# Designing a Minibinder for NADH-Quinone Oxidoreductase Subunit C

The target is subunit C of bacterial NADH-quinone oxidoreductase, the respiratory enzyme that passes electrons from NADH to quinone. The sequence used here may be one domain of it.

Target sequence: MTSNVEQKVIVKKLKSMFPESILEVTDFRGDLQILVDREKILEICRYLKTDKELNFNMLLDVCGVDYLQMNSQARFAVVYHMYSLNKKHRVRLKAFLNDDTPVVESVCSIWKSANWFEREAYDLFGIQFKNHPNLKRILTHPNFHGHPLRKDYDSTKRHPQVERRK

The site combines a helix carrying Trp116, Phe117 and Arg119, strand residues Met58 and Leu60, and loop residues including Asn57, Leu85, Asn134, Ile138 and Leu139. Much of it is greasy, with charged and polar groups around it.

The binder is an 86-residue minibinder made of helices.

Starting sequence: MSIREELYKYFKEKVEKGNAAYVYRLGVRFLMAFQDGDEELDELLEELIENFSEDDREKFSKLIKKKLDIMSEEQLELLYEMFIKR

Modelled complex:
Amino acid sequence: MTSNVEQKVIVKKLKSMFPESILEVTDFRGDLQILVDREKILEICRYLKTDKELNFNMLLDVCGVDYLQMNSQARFAVVYHMYSLNKKHRVRLKAFLNDDTPVVESVCSIWKSANWFEREAYDLFGIQFKNHPNLKRILTHPNFHGHPLRKDYDSTKRHPQVERRK
Amino acid sequence: MSIREELYKYFKEKVEKGNAAYVYRLGVRFLMAFQDGDEELDELLEELIENFSEDDREKFSKLIKKKLDIMSEEQLELLYEMFIKR
């Protein structure tokens, strides 16, 4: 039996257009998650936004993940949350990054709001975004050293601030 | 009360009560309603990061009102779902 997430139009279209770059499709807490090749992030994101049936015209979030000391394929990942206003569907896109040099292409050319999300991820995790127009810190002090959400960061008193409300 | 009026009341209250970090993140989430970005909001966010003042709080409230006044119903419905209905 094909899983419910595999039958979604989003998955079918992405596998057709990027057959070698769609690495895994999962259900993450009831939401569609797609693991992709980090080298294809920009092309995949452009397709997600411009395809008339998919029409992902909103980028809701870009965040980093540090899997240090976890059973993971790689230490760092970048996660994107996208939504379509008129199609009312969403997708979670994930890419693993290089352990030593966590770098991925900026998607600011696709969604201008990515500017601020990518700066936040850089500030907190040290993930570099190639071709970002102004990649500098925003949440920590200007002379702050290190990236406070990395698990090997030497500050025991800080926790990630979560903007979501209950 | 109209969706526009509810959103204005919501954002005005949050800008008045929030610290700099909260107001910054509120502005970034508000930016999501502008698919092509917004230069005025970008400039205020840069100013807020460098030095948050009561003047900046008032500028932020005025800009939010200005943008809410010109938003389409589709944009207002998105903001309402994201901030009020959630």

In the starting model, binder residues Tyr24 and Val28 on helix 2 and Asp42, Leu45, Glu46 and Ile49 on helix 3 gather around target Trp116. Asp42 also hydrogen-bonds to Trp116, while Glu46 forms a salt bridge with Arg119 and a hydrogen bond to Asn134. Met32 on helix 2 meets Leu60, Gln35 in the following loop meets Asn57, and Leu78 on helix 5 covers Met58 and Leu85.

Structures and outcomes alike are computed, not measured: each change is judged by how well a structure prediction model rates the resulting interface. Each round is compared with the parent sequence, the best design so far.

## Round 1: Tyr22Ile

The replacement of Tyr22, on helix 2 of the binder, by isoleucine is predicted to leave binding about the same, so the parent sequence stays. Neither side chain holds a steady contact with the target, which fits the flat result. The pose shifts a little, and Glu46 loses its hydrogen bond to target Asn134.

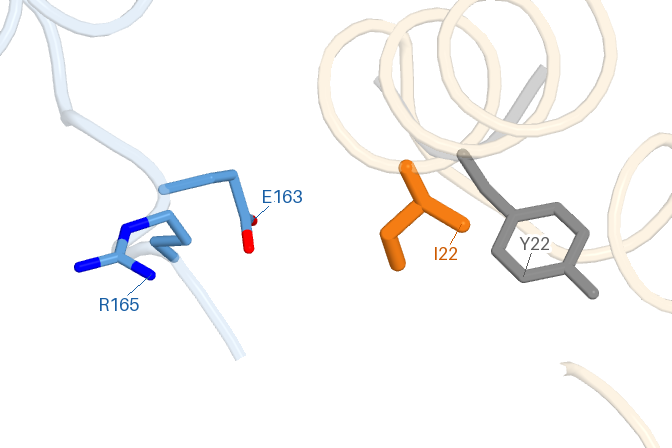
Tyr22Ile near target residues Glu163 and Arg165, with the old side chain gray, the new one orange and the target's residues blue. Each close-up shows one of several predicted models, with close polar atoms joined by dashes; some don't hold up in repeat predictions, and the text doesn't count them.

## Round 2: Leu45Asn

Asparagine replaces Leu45 on helix 3, and the variant is predicted to bind worse. The parent sequence is kept. Leu45 rests against target Trp116; the variant's own pose is too uncertain to read. A likely reason is that a polar side chain is a poor substitute for a greasy one beside a large aromatic ring.

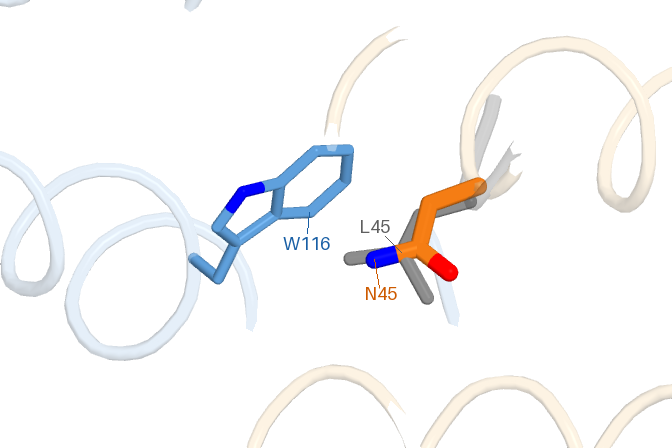
Leu45Asn beside target Trp116.

## Round 3: Val28Tyr and Ile49Val

Together, Val28Tyr on helix 2 and Ile49Val on helix 3 are predicted to improve binding, and both are carried forward. Val28 touches target Trp116 and Phe117. Tyr28 keeps both, adds Glu120 and Ile138, and hydrogen-bonds to Glu120. Val49 keeps Ile49's contacts with Trp116 and Ile138. The broader reach of tyrosine probably helps, though the pair was not separated. Elsewhere, Gln35 gains Met58, Glu81 pairs with Arg90 and Met82 reaches Leu60, while Tyr24 loses Trp116.

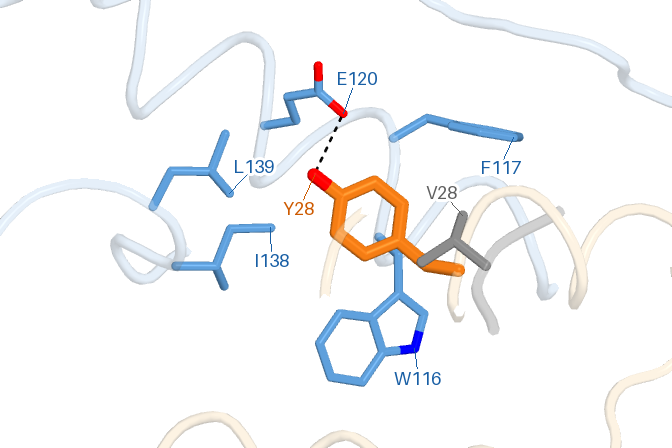
Val28Tyr among target residues Trp116, Phe117, Glu120, Ile138 and Leu139.

## Round 4: Tyr28Arg, Glu46Asp, Glu74Ala and Met82Asn

This set of four is predicted to impair binding severely, and the parent sequence stands. In the parent, Tyr28 holds its aromatic and Glu120 contacts, Glu46 pairs with target Arg119, Glu74 on helix 5 pairs with Lys88, and Met82 on the same helix covers Leu60. The model gives no reliable placement for the new side chains. Several established contacts are put at risk at once, so the loss cannot be assigned to any one replacement.

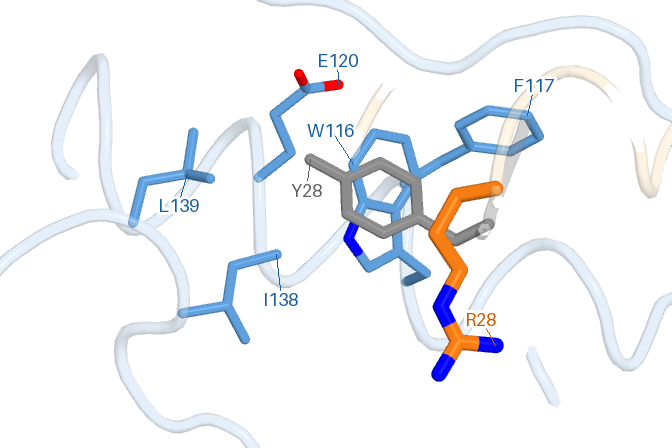
Tyr28Arg among target residues Trp116, Phe117, Glu120, Ile138 and Leu139.

## Round 5: Met32Gln and Asp42Asn

Met32Gln on helix 2 and Asp42Asn on helix 3 are together predicted to diminish binding, and neither is kept. Gln32 still touches target Leu60 and Phe117, as Met32 does, and Asn42 still hydrogen-bonds to Trp116. Met82, however, loses Leu60. One plausible cause is glutamine's polar end sitting against two greasy residues.

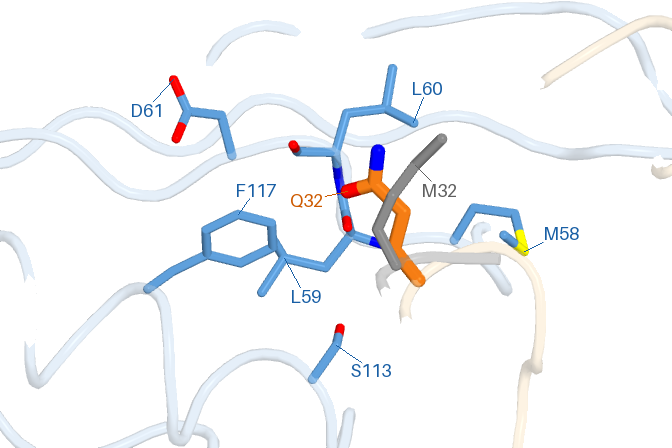
Met32Gln near target residues Met58, Leu59, Leu60, Asp61, Ser113 and Phe117.

## Round 6: Ala33Glu and Gln35Asn

With Ala33Glu at the end of helix 2 and Gln35Asn in the loop after it, the variant is predicted to bind far worse, and the parent sequence remains. Ala33 only grazes target Met58. Gln35 does more: it lies against Met58, Leu59 and Trp111, its side chain hydrogen-bonds to Ser113 and to the backbone of Leu59, and its backbone bonds with that of Lys112. The variant's pose is unreliable. Placing a charge near Met58 may contribute, but the two changes are not separated.

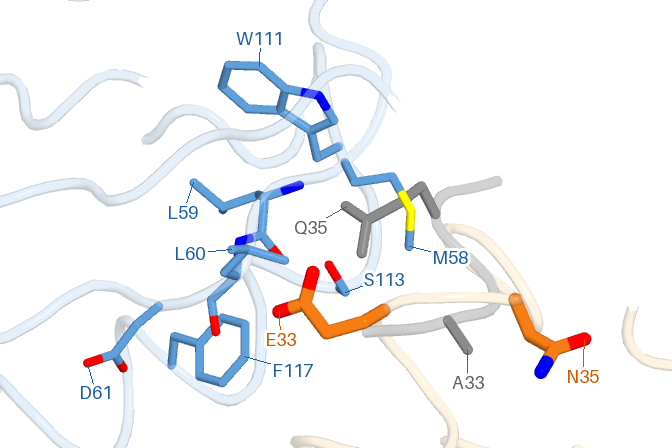
Gln35Asn and Ala33Glu, laid onto the earlier design's pose, near target residues Met58, Leu59, Leu60, Asp61, Trp111, Ser113 and Phe117.

## Round 7: Asp42Asn

Alone, Asp42Asn on helix 3 is predicted to leave binding essentially unchanged, and the parent sequence is retained. Both side chains hydrogen-bond to target Trp116, and asparagine also rests against it. Because this replacement is neutral by itself, Met32Gln becomes the likelier source of the loss in Round 5.

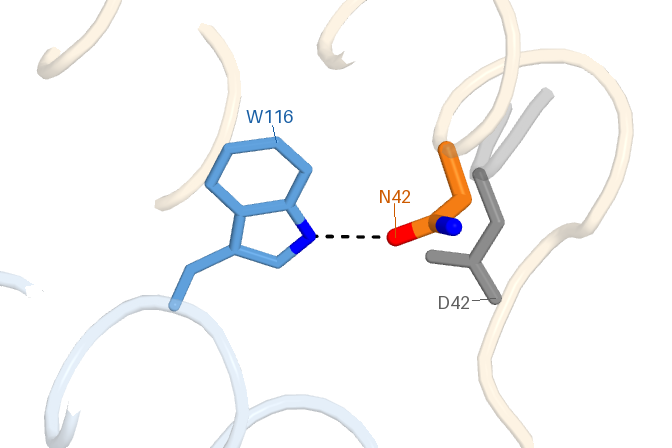
Asp42Asn beside target Trp116.

## Round 8: Ala33His

Histidine in place of Ala33 is predicted to impair binding, so it is not adopted. His33 makes fuller contact with target Met58 than alanine does, yet Gln35 in the neighboring loop loses that same residue. The bulkier side chain may be crowding its neighbor.

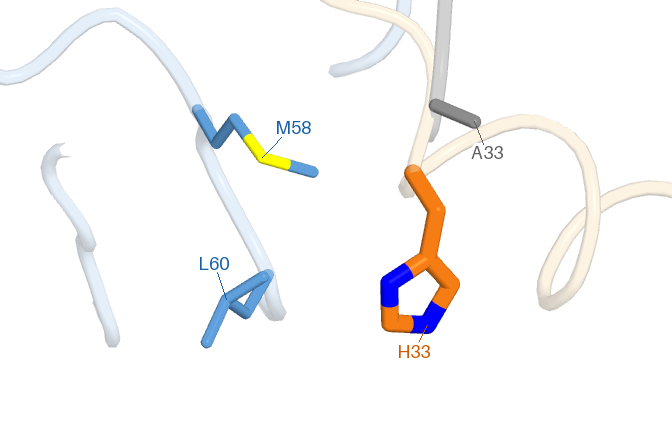
Ala33His near target residues Met58 and Leu60.

## Round 9: Glu46Phe and Met82Phe

Phenylalanine at both Glu46 on helix 3 and Met82 on helix 5 is predicted to diminish binding greatly, and the parent sequence is kept. Glu46 touches target Trp116 and pairs with Arg119; Met82 covers Leu60. Phenylalanine has no charge to offer Arg119, a probable part of the problem, but the uncertain pose and the paired changes leave the shares unknown.

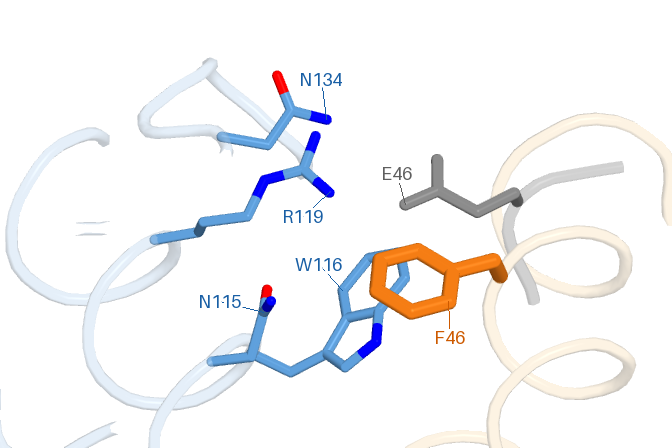
Glu46Phe near target residues Asn115, Trp116, Arg119 and Asn134.

## Round 10: Tyr28Phe and Leu45Phe

The pair Tyr28Phe and Leu45Phe, on helices 2 and 3, is predicted to bind worse, and the parent sequence holds. Phe45 still meets target Trp116, but Phe28 has no steady contact where Tyr28 had four neighbors and a hydrogen bond to Glu120. Phenylalanine lacks the hydroxyl that bond needs. The whole pose also shifts, rearranging contacts at Met32, Ala33, Phe34 and Gln35, so neither replacement can be singled out.

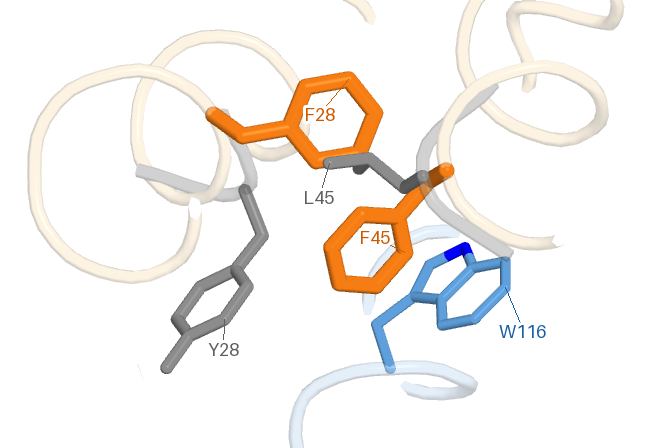
Tyr28Phe and Leu45Phe near target Trp116, with the old binder laid onto the new pose.

## Round 11: Gln35Pro and Glu74Ala

Gln35Pro in the loop and Glu74Ala on helix 5 are jointly predicted to boost binding, and both join the parent sequence. Pro35 keeps target Met58 and the backbone hydrogen bond with Lys112, but gives up contacts with Leu59 and Trp111 and the side-chain hydrogen bonds. Ala74 gives up the salt bridge with Lys88 and only grazes Leu85. The contact list, shorter at both positions, does not explain the gain; proline's rigidity may steady the loop.

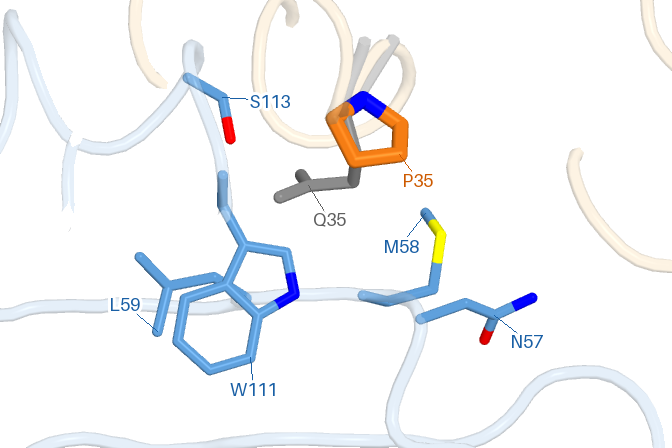
Gln35Pro near target residues Asn57, Met58, Leu59, Trp111 and Ser113.

## Round 12: Ala33His

Tried again in the new parent sequence, Ala33His is once more predicted to impair binding and is left out. His33 again gains contact with target Met58. This time no other contact is reported lost, so the contacts do not explain the result.

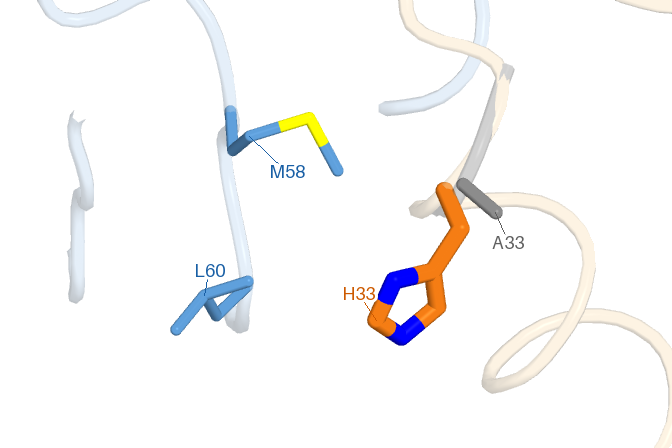
Ala33His near target residues Met58 and Leu60 in the updated parent sequence.

## Round 13: Arg29Leu, Leu31Phe, Ala33Glu and Ala74Leu

Three replacements on helix 2, Arg29Leu, Leu31Phe and Ala33Glu, come with Ala74Leu on helix 5, and the variant is predicted to bind far worse. None is carried forward. In the parent, all four positions make only light contact: Arg29 with target Phe117, Leu31 with Ser113 and Trp116, Ala33 with Met58 and Ala74 with Leu85. The new pose is unreliable, and the individual effects remain unknown.

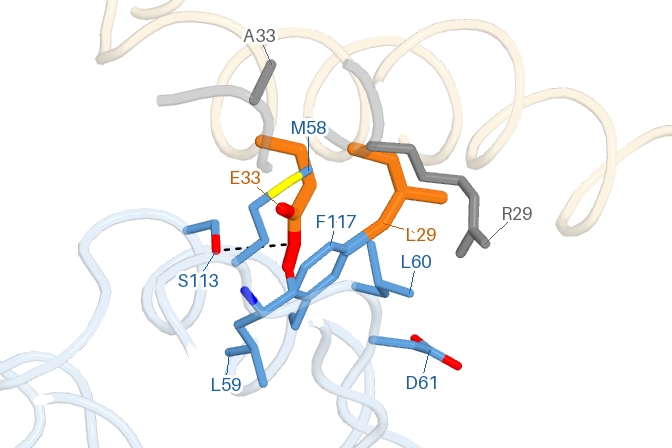
Ala33Glu and Arg29Leu near target residues Met58, Leu59, Leu60, Asp61, Ser113 and Phe117.

## Round 14: Met32Ala

Shortening Met32 to alanine is predicted to improve binding, and Ala32 enters the parent sequence. Though much smaller, it still touches target Leu60 and Phe117. A small nonpolar side chain may simply fit this spot more easily. Ala74 and Gln75 on helix 5 now reach Leu85, while Tyr24 loses Ile138, Pro35 its backbone bond with Lys112, and Asp36 its salt bridge with Lys49.

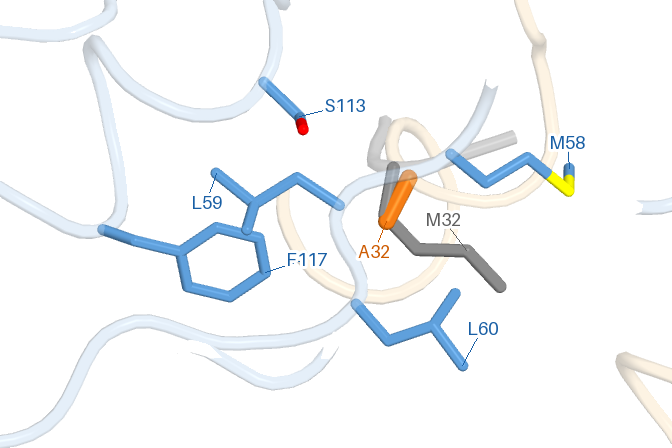
Met32Ala near target residues Met58, Leu59, Leu60, Ser113 and Phe117.

## Round 15: Leu31Tyr

Tyrosine at position 31 of helix 2 is predicted to make no real difference to binding, so the parent sequence is unchanged. Leu31 only brushes target Trp116, whereas Tyr31 lies against Lys112, Ser113 and Trp116. Tyr24 also gains Leu139, but Val49 loses Trp116, which may offset the gains.

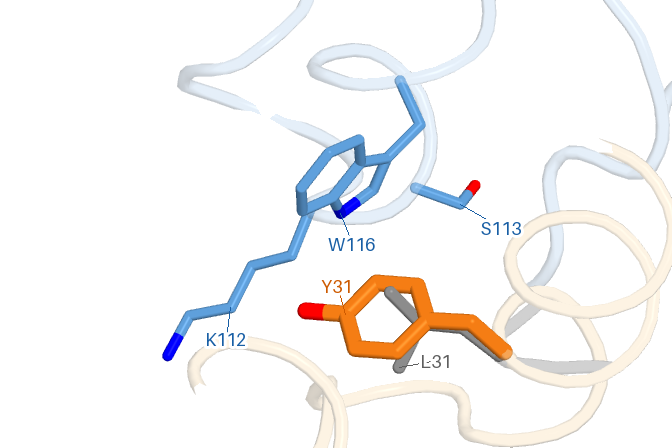
Leu31Tyr near target residues Lys112, Ser113 and Trp116.

## Round 16: Tyr24Ile, Leu31Tyr, Asp36Glu and Asp42Asn

Tyr24Ile and Leu31Tyr on helix 2, Asp36Glu in the loop and Asp42Asn on helix 3 are together predicted to boost binding, and all four are adopted. Ile24 settles on target Leu139, which Tyr24 only grazed. Tyr31 covers Lys112, Ser113 and Trp116, the backbone of Glu36 hydrogen-bonds to Lys112, and Asn42 keeps its bond to Trp116. Leu31Tyr and Asp42Asn were each neutral alone, the latter in an earlier parent sequence. The gain may therefore come from Tyr24Ile, Asp36Glu or the combination.

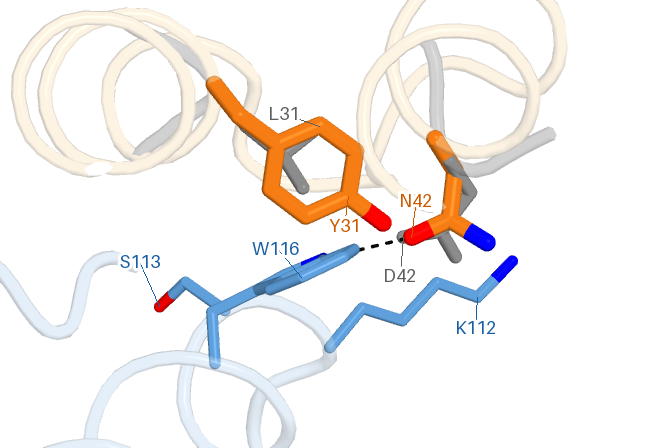
Leu31Tyr and Asp42Asn near target residues Lys112, Ser113 and Trp116.

## The Final Design

The Round 16 sequence is the best of the series, and is predicted to bind far better than the starting design. Whether it binds in reality is unknown.

Final sequence: MSIREELYKYFKEKVEKGNAAYVIRLGYRFYAAFPEGDEELNELLEELVENFSEDDREKFSKLIKKKLDIMSEAQLELLYEMFIKR

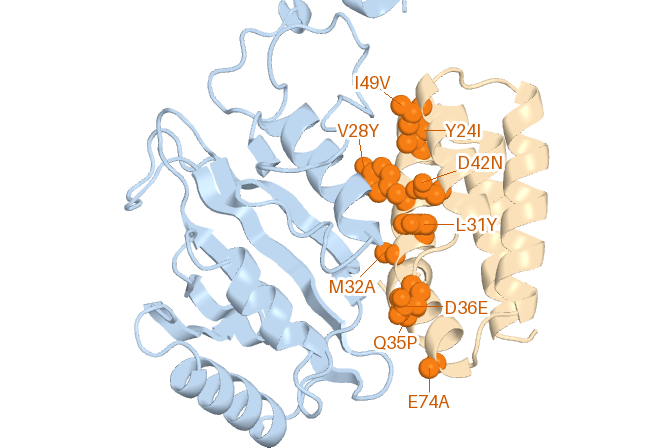
The whole final complex, with the target pale blue, the binder pale orange and the side chains that differ from the start shown as orange spheres.

## What This Target Wants from a Binder

The predictions favor a binder that surrounds target Trp116 with helices 2 and 3. Position 28 suits tyrosine, which combines aromatic contact with a hydrogen bond to Glu120; arginine and phenylalanine appear only in sets that fare worse. Position 45 wants a greasy side chain: asparagine alone is unfavorable, while phenylalanine was tested only alongside Tyr28Phe. At position 42, aspartate and asparagine serve about equally well.

Where helix 2 meets Leu60 and Phe117, position 32 favors small, nonpolar alanine over methionine, and glutamine looks unfavorable. Position 33 is best left as alanine: histidine is predicted to hurt in two parent sequences, and glutamate appears only in sets that do much worse. In the loop, proline at position 35 belongs to a favorable pair, but its own share is unproven.

Charge matters at the rim. Glu46 faces Arg119, and both sets that replace it fare far worse, though never with that change alone. In the final model, Arg25 also pairs with Glu120, Glu77 with Lys88 and Glu81 with Arg90. On helix 5, Leu78 lies against Met58, Leu60 and Tyr83, and Met82 against Leu60, so greasy side chains look sensible there.

The broader lesson is that more contact does not guarantee a better prediction. His33 gains contact and fares worse, Tyr31 gains contact with no net change, and Ala32 does better with a smaller side chain. Fit with the surrounding interface appears to matter as much as reach.